Editing a minibinder against coenzyme PQQ synthesis protein D

The binder covered a largely helical surface of coenzyme PQQ synthesis protein D from Sulfuracidifex, where hydrophobic side chains lay among glutamates. All structures and binding effects here were computed, and experiments might show something different.

Target sequence: MDFNEMKERKPSKKGEFLDMAEDGQNFIIKLSDDKVFEVHPVAYYVWSLCDGNTSVETIVDKIEEEIKKEPEGSQSEITKDQLIEPVVTILNELEKASLIMF

Starting binder, 75 residues: MSEEEFRRRLEEAKRRMRAAIERIRERHGGRLTPEAAVEFLLGYPIPGVPPETPEGIRALALAALRLWVEAARRQ

The two are predicted to dock like this:
């Protein structure tokens, strides 16, 4: 699904945070007793923004805003348009893993 | 964890992420392709970062995304 297709969708996260993986590798999300996923912090963060009430366009806006609150981020010339591709990539991978629904 | 130690660990994580992005670029023919993005943003381990606080997770994720976009701009 590309940005124009998902832009106004309001994805909902599935599962719950269980724990960090050992030695600080990744995060563990549990979907069911038999379905446990180890996810990268970036994927976990984006997953946590998927509350069923926030459009994908707004999720990108929020990420841009949060980046620019950081000292290095406020000095960066990063734009919303440059964040679209990586965020869309993450959302598609989360949906492929059944960790979100569009 | 003290605020000073948190900051130190975050700066080290950023150094490691910058290096990882360049290694990934090299593995992908000098380009930060969509496949490279999956490898870094969804697969790169971030050891030694403050555990389990919303602040720590957010800081790491925002740094990773920022560093990725900055590196992609320099192609």
């Amino acid at each position: 699904m590309d940005f124009n297709e998902m832009k106004e969708r309001k994805p909902s996260k599935k599962g719950e945070f269980l724990d960090m993986a050992e030695d600080g590798q990744n995060f563990i999300i549990k979907l069911s007793d038999d379905k446990v996923f180890e996810v990268h912090p970036v994927a976990y963060y984006v997953w946590s923004l998927c509350d069923g009430n926030t459009s994908v366009e707004t999720i990108v806006d929020k990420i841009e805003e949060e980046i620019k609150k950081e000292p290095e981020g406020s000095q960066s010339e990063i734009t919303k348009d440059q964040l679209i591709e990586p965020v869309v990539t993450i959302l598609n991978e989360l949906e492929k893993a059944s960790l979100i629904m569009f | 964890m003290s605020e000073e130690e948190f900051r130190r660990r975050l700066e080290e994580a950023k150094r490691r992420m910058r290096a990882a992005i360049e290694r990934i670029r090299e593995r992908h023919g000098g380009r930060l392709t969509p496949e490279a993005a999956v490898e870094f943003l969804l697969g790169y381990p971030i050891p030694g970062v403050p555990p389990e606080t919303p602040e720590g997770i957010r800081a790491l994720a925002l740094a990773a995304l920022r560093l990725w976009v900055e590196a992609a701009r320099r192609q």

The binder's second helix lay against target His40, Pro86 and Ile90, and its third crossed target Val42, Tyr45 and Ile67. Each design was made from the best so far, called the baseline.

Editing valine 38 to methionine and leucine 41 to aspartate made predicted binding far worse. Binder Val38 had touched target Glu93, while Leu41 had covered target Val42 and Pro86 and made a backbone hydrogen bond to His40. No reliable complex emerged, but burying a charge there was plausibly costly.

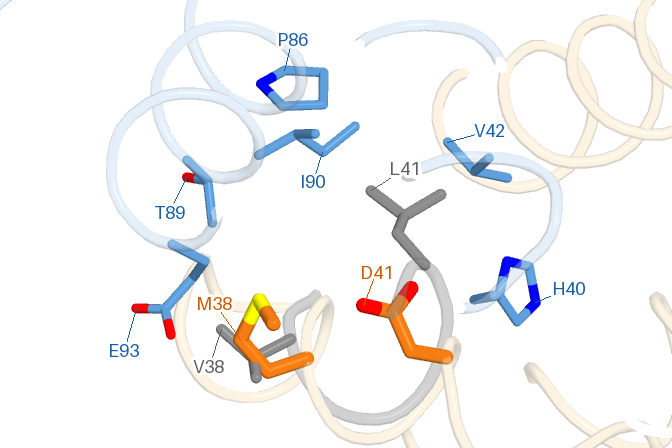
Leucine 41 to aspartate and valine 38 to methionine, overlaid on the earlier pose near target His40, Pro86 and Glu93 (old side chains gray, new orange, target blue). Throughout, dashed lines are the polar contacts of just the one model drawn; the description keeps to bonds found in a majority of the models.

With alanine 61 to leucine, leucine 65 to isoleucine and valine 69 to isoleucine, the binder was predicted to fall far below the baseline. These third-helix positions had met target Val42, Tyr45, Ile78 and Gln82. Added bulk or branching may have spoiled the fit, though the new placement was uncertain.

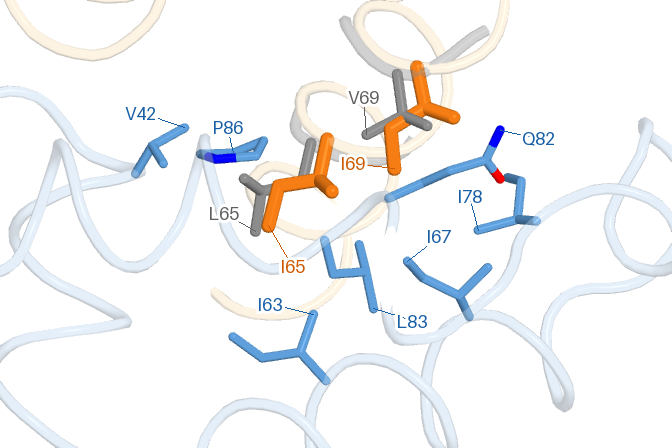
Valine 69 and leucine 65 to isoleucine, near target Val42, Ile78 and Gln82.

For lysine 14 to arginine, phenylalanine 40 to valine and leucine 41 to valine, the computed consequence was a large loss. Binder Lys14 had paired with target Glu72, and binder Phe40 had only grazed target His40. Valine at 41 perhaps lacked leucine's reach, but no dependable structure confirmed this.

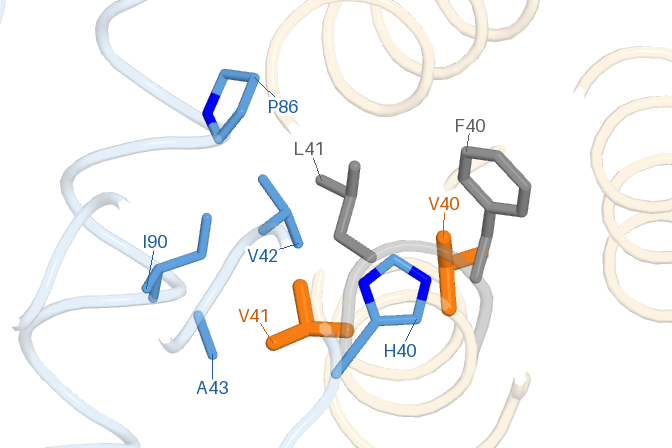
Leucine 41 and phenylalanine 40 to valine, near target His40, Val42 and Pro86.

When it came to leucine 41 to valine with leucine 62 to glutamine, modelled binding got far worse. Binder Leu62 had rested on target Tyr45, Glu66 and Ile67, a mostly oily patch that probably suited a polar amide poorly. The new contacts remained unresolved.

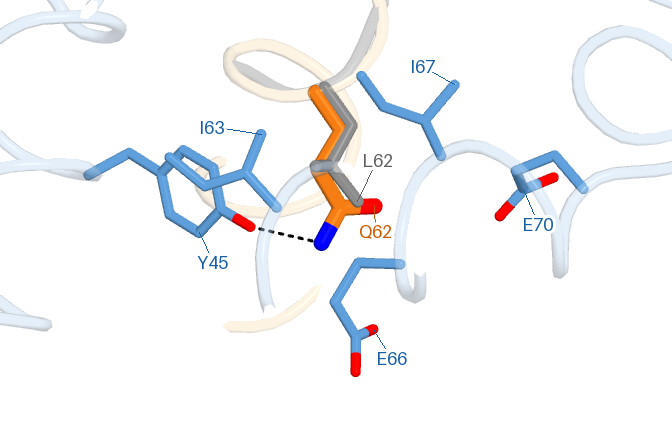
Leucine 62 to glutamine, near target Tyr45, Glu66 and Ile67.

With glycine 43 to aspartate, leucine 65 to arginine and arginine 73 to leucine, predicted binding trailed the baseline badly. Binder Leu65 had touched target Val42, and binder Arg73 had formed a salt bridge with target Glu77. The binder could not be placed reliably; burying one charge and removing a paired one could both have hurt.

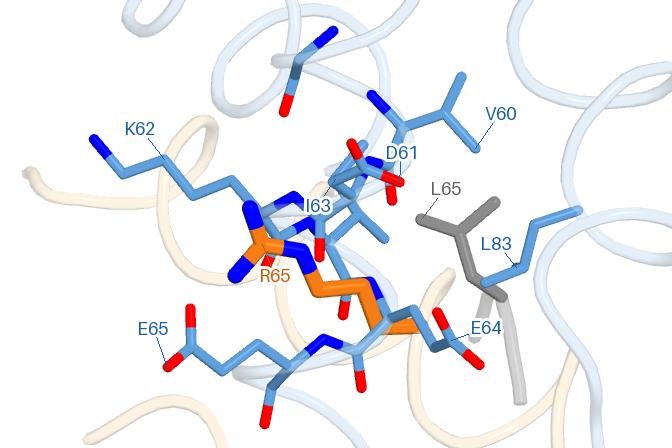
Leucine 65 to arginine, overlaid on the earlier pose near target Ile63 and Leu83.

Proline 47 to lysine and valine 69 to alanine brought a predicted gain, and both entered the baseline. Binder Lys47 brushed target Asp23 and Gln25 from a loop, while binder Ala69 kept valine's contacts with target Ile78 and Gln82. Binder Leu65 gained target Ile63, although binder Leu41 left target Val42. The smaller alanine may have let the helix settle.

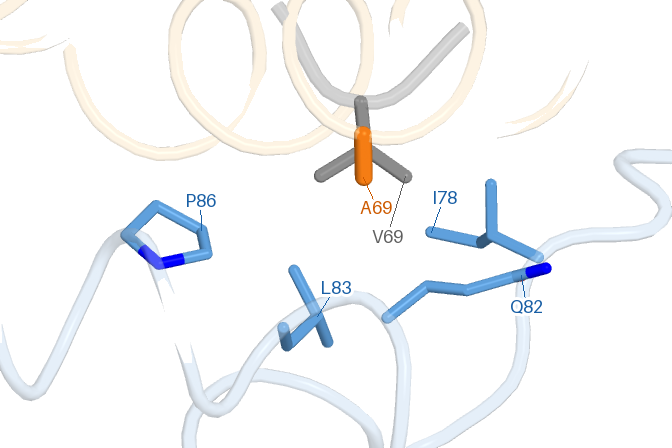
Valine 69 to alanine, near target Ile78 and Gln82.

After glutamate 11 to serine and leucine 42 to valine, computed binding got worse. Serine removed a like-charge encounter with target Glu72. However, binder Leu42 had reached target Ala43, Ile90 and Glu93, and valine kept only Glu93. Lost packing, along with a lost salt bridge from binder Arg18 to target Glu72, probably outweighed the relief.

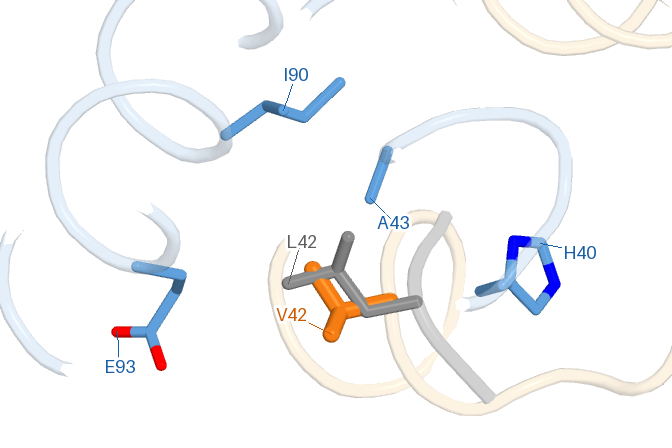
Leucine 42 to valine, near target Ala43, Ile90 and Glu93.

With glutamate 52 to aspartate and alanine 69 to tyrosine, the binder was expected to bind far less well than the baseline. Binder Glu52 had touched target Met20. Tyrosine may have been too large for alanine's place against target Ile78 and Gln82, though no trustworthy pose showed it.

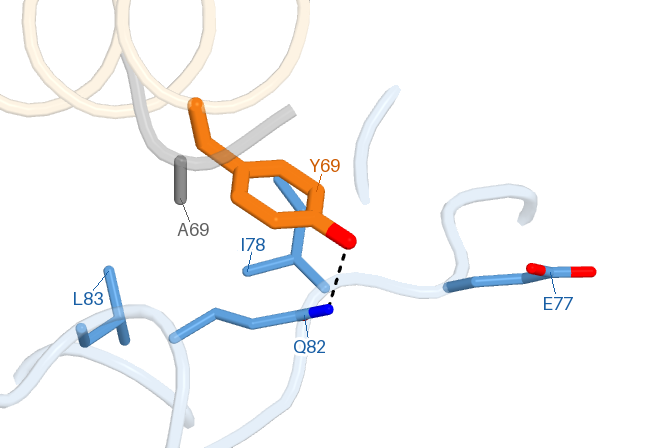
Alanine 69 to tyrosine, near target Ile78 and Gln82.

For glycine 43 to isoleucine and proline 51 to leucine, the modelled result was a gain, and both were kept. Position 43 still only skimmed target His40. Binder Leu51 reached target Met20, Gln25, Phe27 and Pro41, where proline had made no lasting contact, and binder Leu60 also met target Pro41. This added packing was the likelier cause.

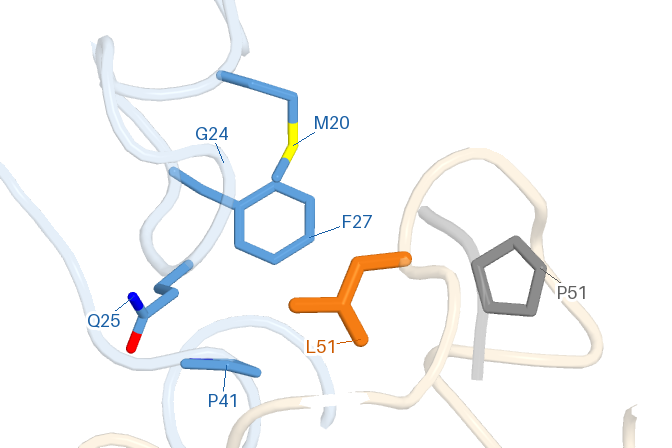
Proline 51 to leucine, near target Met20, Gln25, Phe27 and Pro41.

As for alanine 37 to arginine and leucine 62 to isoleucine, predicted binding stayed about level, so neither was kept. Binder Arg37 added a salt bridge to target Glu85 and a hydrogen bond to Thr89, and binder Ile62 added target Ile63. Perhaps offsetting this, binder Val38 and Leu41 lost target Glu93 and Ile90, respectively.

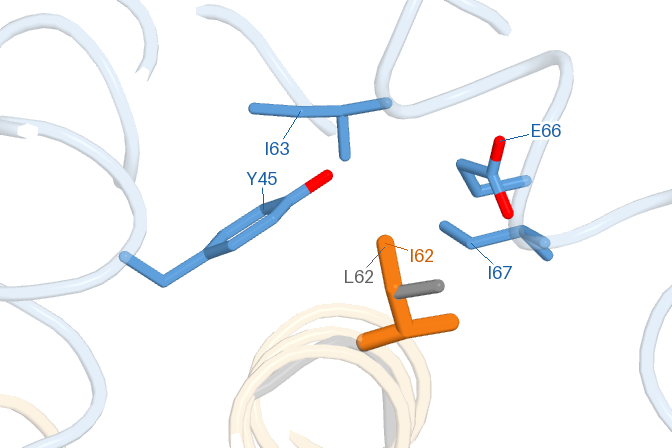
Leucine 62 to isoleucine, near target Tyr45, Ile63 and Ile67.

With alanine 37 to leucine and leucine 41 to glutamate, modelled binding fell far short of the baseline. Binder Leu37 settled on target Pro86 and Thr89, but position 41 lost target Pro86 and Ile90, and binder Tyr44 lost its backbone hydrogen bond to target His40. A carboxylate again seemed ill-suited to this hydrophobic site.

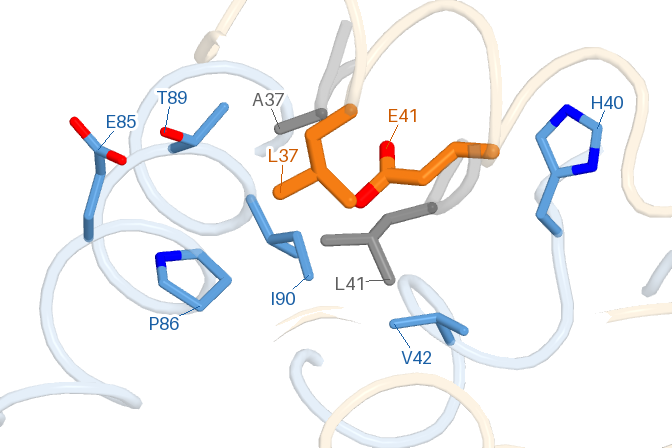
Leucine 41 to glutamate and alanine 37 to leucine, near target His40, Pro86 and Thr89.

Isoleucine 46 to leucine and proline 50 to glutamate produced a predicted loss. Binder Leu46 kept target His40, adding Pro41 and a backbone hydrogen bond to Gln25, while position 50 stayed disengaged. However, binder Leu51 lost target Met20, Gln25 and Phe27, suggesting a costly rearrangement of the loop.

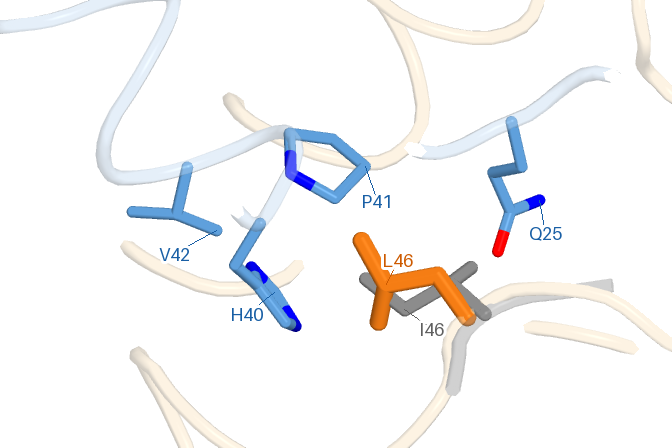
Isoleucine 46 to leucine, near target Gln25, His40 and Pro41.

When it came to glycine 56 to histidine, leucine 62 to valine and arginine 66 to glutamate, computed binding got better, and all three were carried forward. Binder His56 found no steady partner, and Val62 preserved leucine's contacts. Binder position 66 traded a salt bridge with target Glu72 for a hydrogen bond to Ser76. Binder Arg7 gained a salt bridge with target Glu70, while binder Lys14 and Leu51 lost contacts. These mixed changes did not clearly explain the gain.

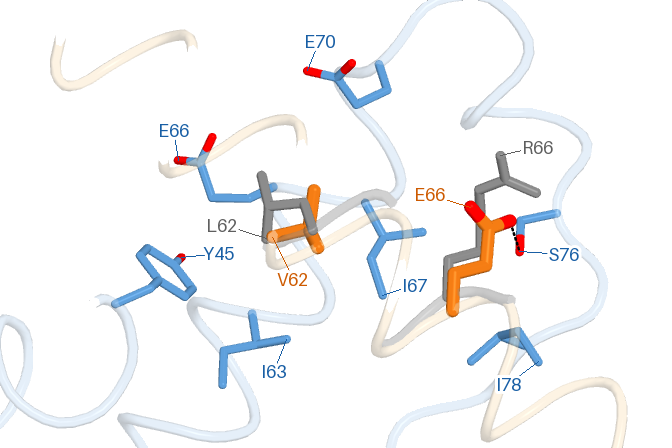
Leucine 62 to valine and arginine 66 to glutamate, near target Tyr45, Ile67 and Ser76.

With lysine 47 to glutamine and alanine 59 to arginine, the binder was predicted to roughly match the baseline, which stood. Binder Gln47 still touched target Gln25. Binder Arg59 paired with target Glu70 as binder Arg7 released it, apparently an even exchange.

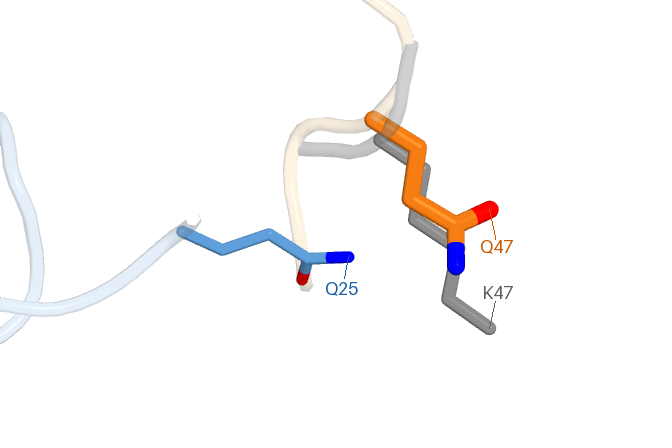
Lysine 47 to glutamine, beside target Gln25.

Arginine 7 to lysine, glutamate 55 to phenylalanine and arginine 58 to glutamate made little computed difference and were dropped. Position 7 lost target Glu70 and Pro71, and position 55 remained out of steady contact. Binder Glu58 gained a salt bridge to target Lys62 and a hydrogen bond to Tyr45, but faced target Glu66, arginine's former partner, with a like charge. These effects may have cancelled.

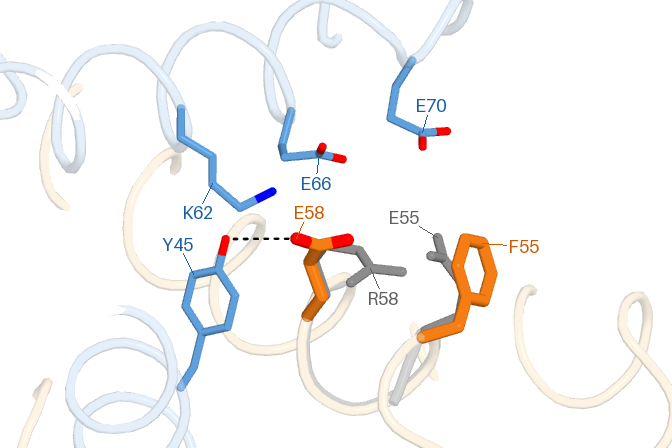
Arginine 58 to glutamate and glutamate 55 to phenylalanine, near target Tyr45, Lys62 and Glu66.

After leucine 41 to arginine, lysine 47 to glutamine and leucine 65 to phenylalanine, predicted binding got far worse. Binder Phe65 extended to target Val46, Leu83, Pro86, Val87 and Ile90, but position 41 gave up target Pro86 and Ile90 and its backbone hydrogen bond to His40. The charge, the bulky ring or both may have displaced the second helix.

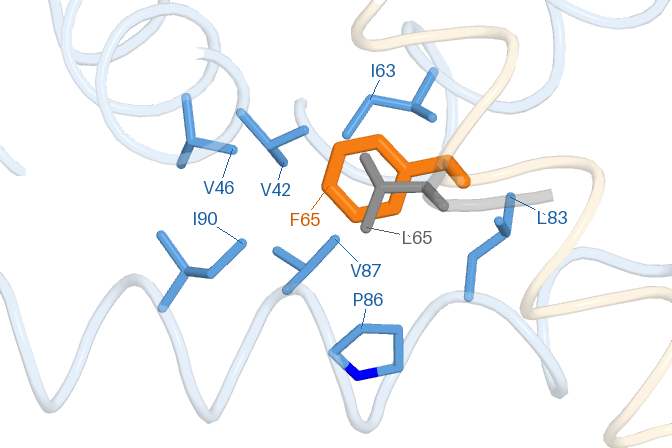
Leucine 65 to phenylalanine, near target Val42, Leu83 and Ile90.

The best design was the thirteenth, predicted to bind far better than the start. It carried Ile43, Lys47, Leu51, His56, Val62, Glu66 and Ala69.

Final sequence: MSEEEFRRRLEEAKRRMRAAIERIRERHGGRLTPEAAVEFLLIYPIKGVPLETPEHIRALAVAALELWAEAARRQ

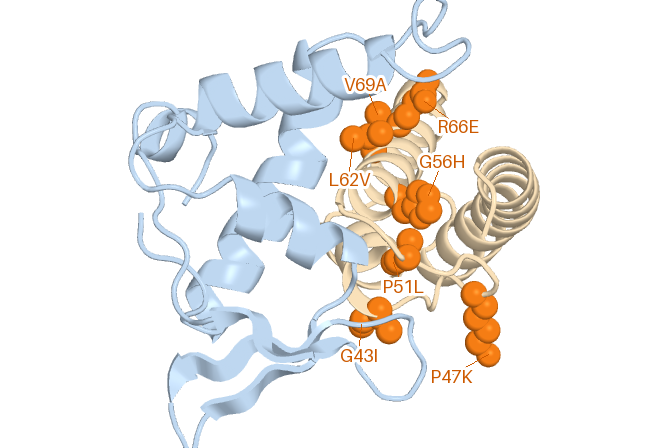
The final complex, with the target pale blue, the binder pale orange and the edited side chains as orange spheres.

Because edits always came in groups, the lessons for single positions were inferences. The predictions favored leucine at binder position 41, against target Pro86 and Ile90, at 42, against target Glu93, and at 65, against target Val42 and Ile63, with backbone hydrogen bonds from binder Leu41 and Tyr44 to target His40. They also favored a small residue at binder position 69, an aliphatic one at 62, and a hydrophobic one at 51 reaching target Phe27. They disfavored charge at 41 or 65, valine at 41 or 42, and bulk at 69, and gave little reward for new salt bridges that came at the expense of existing contacts.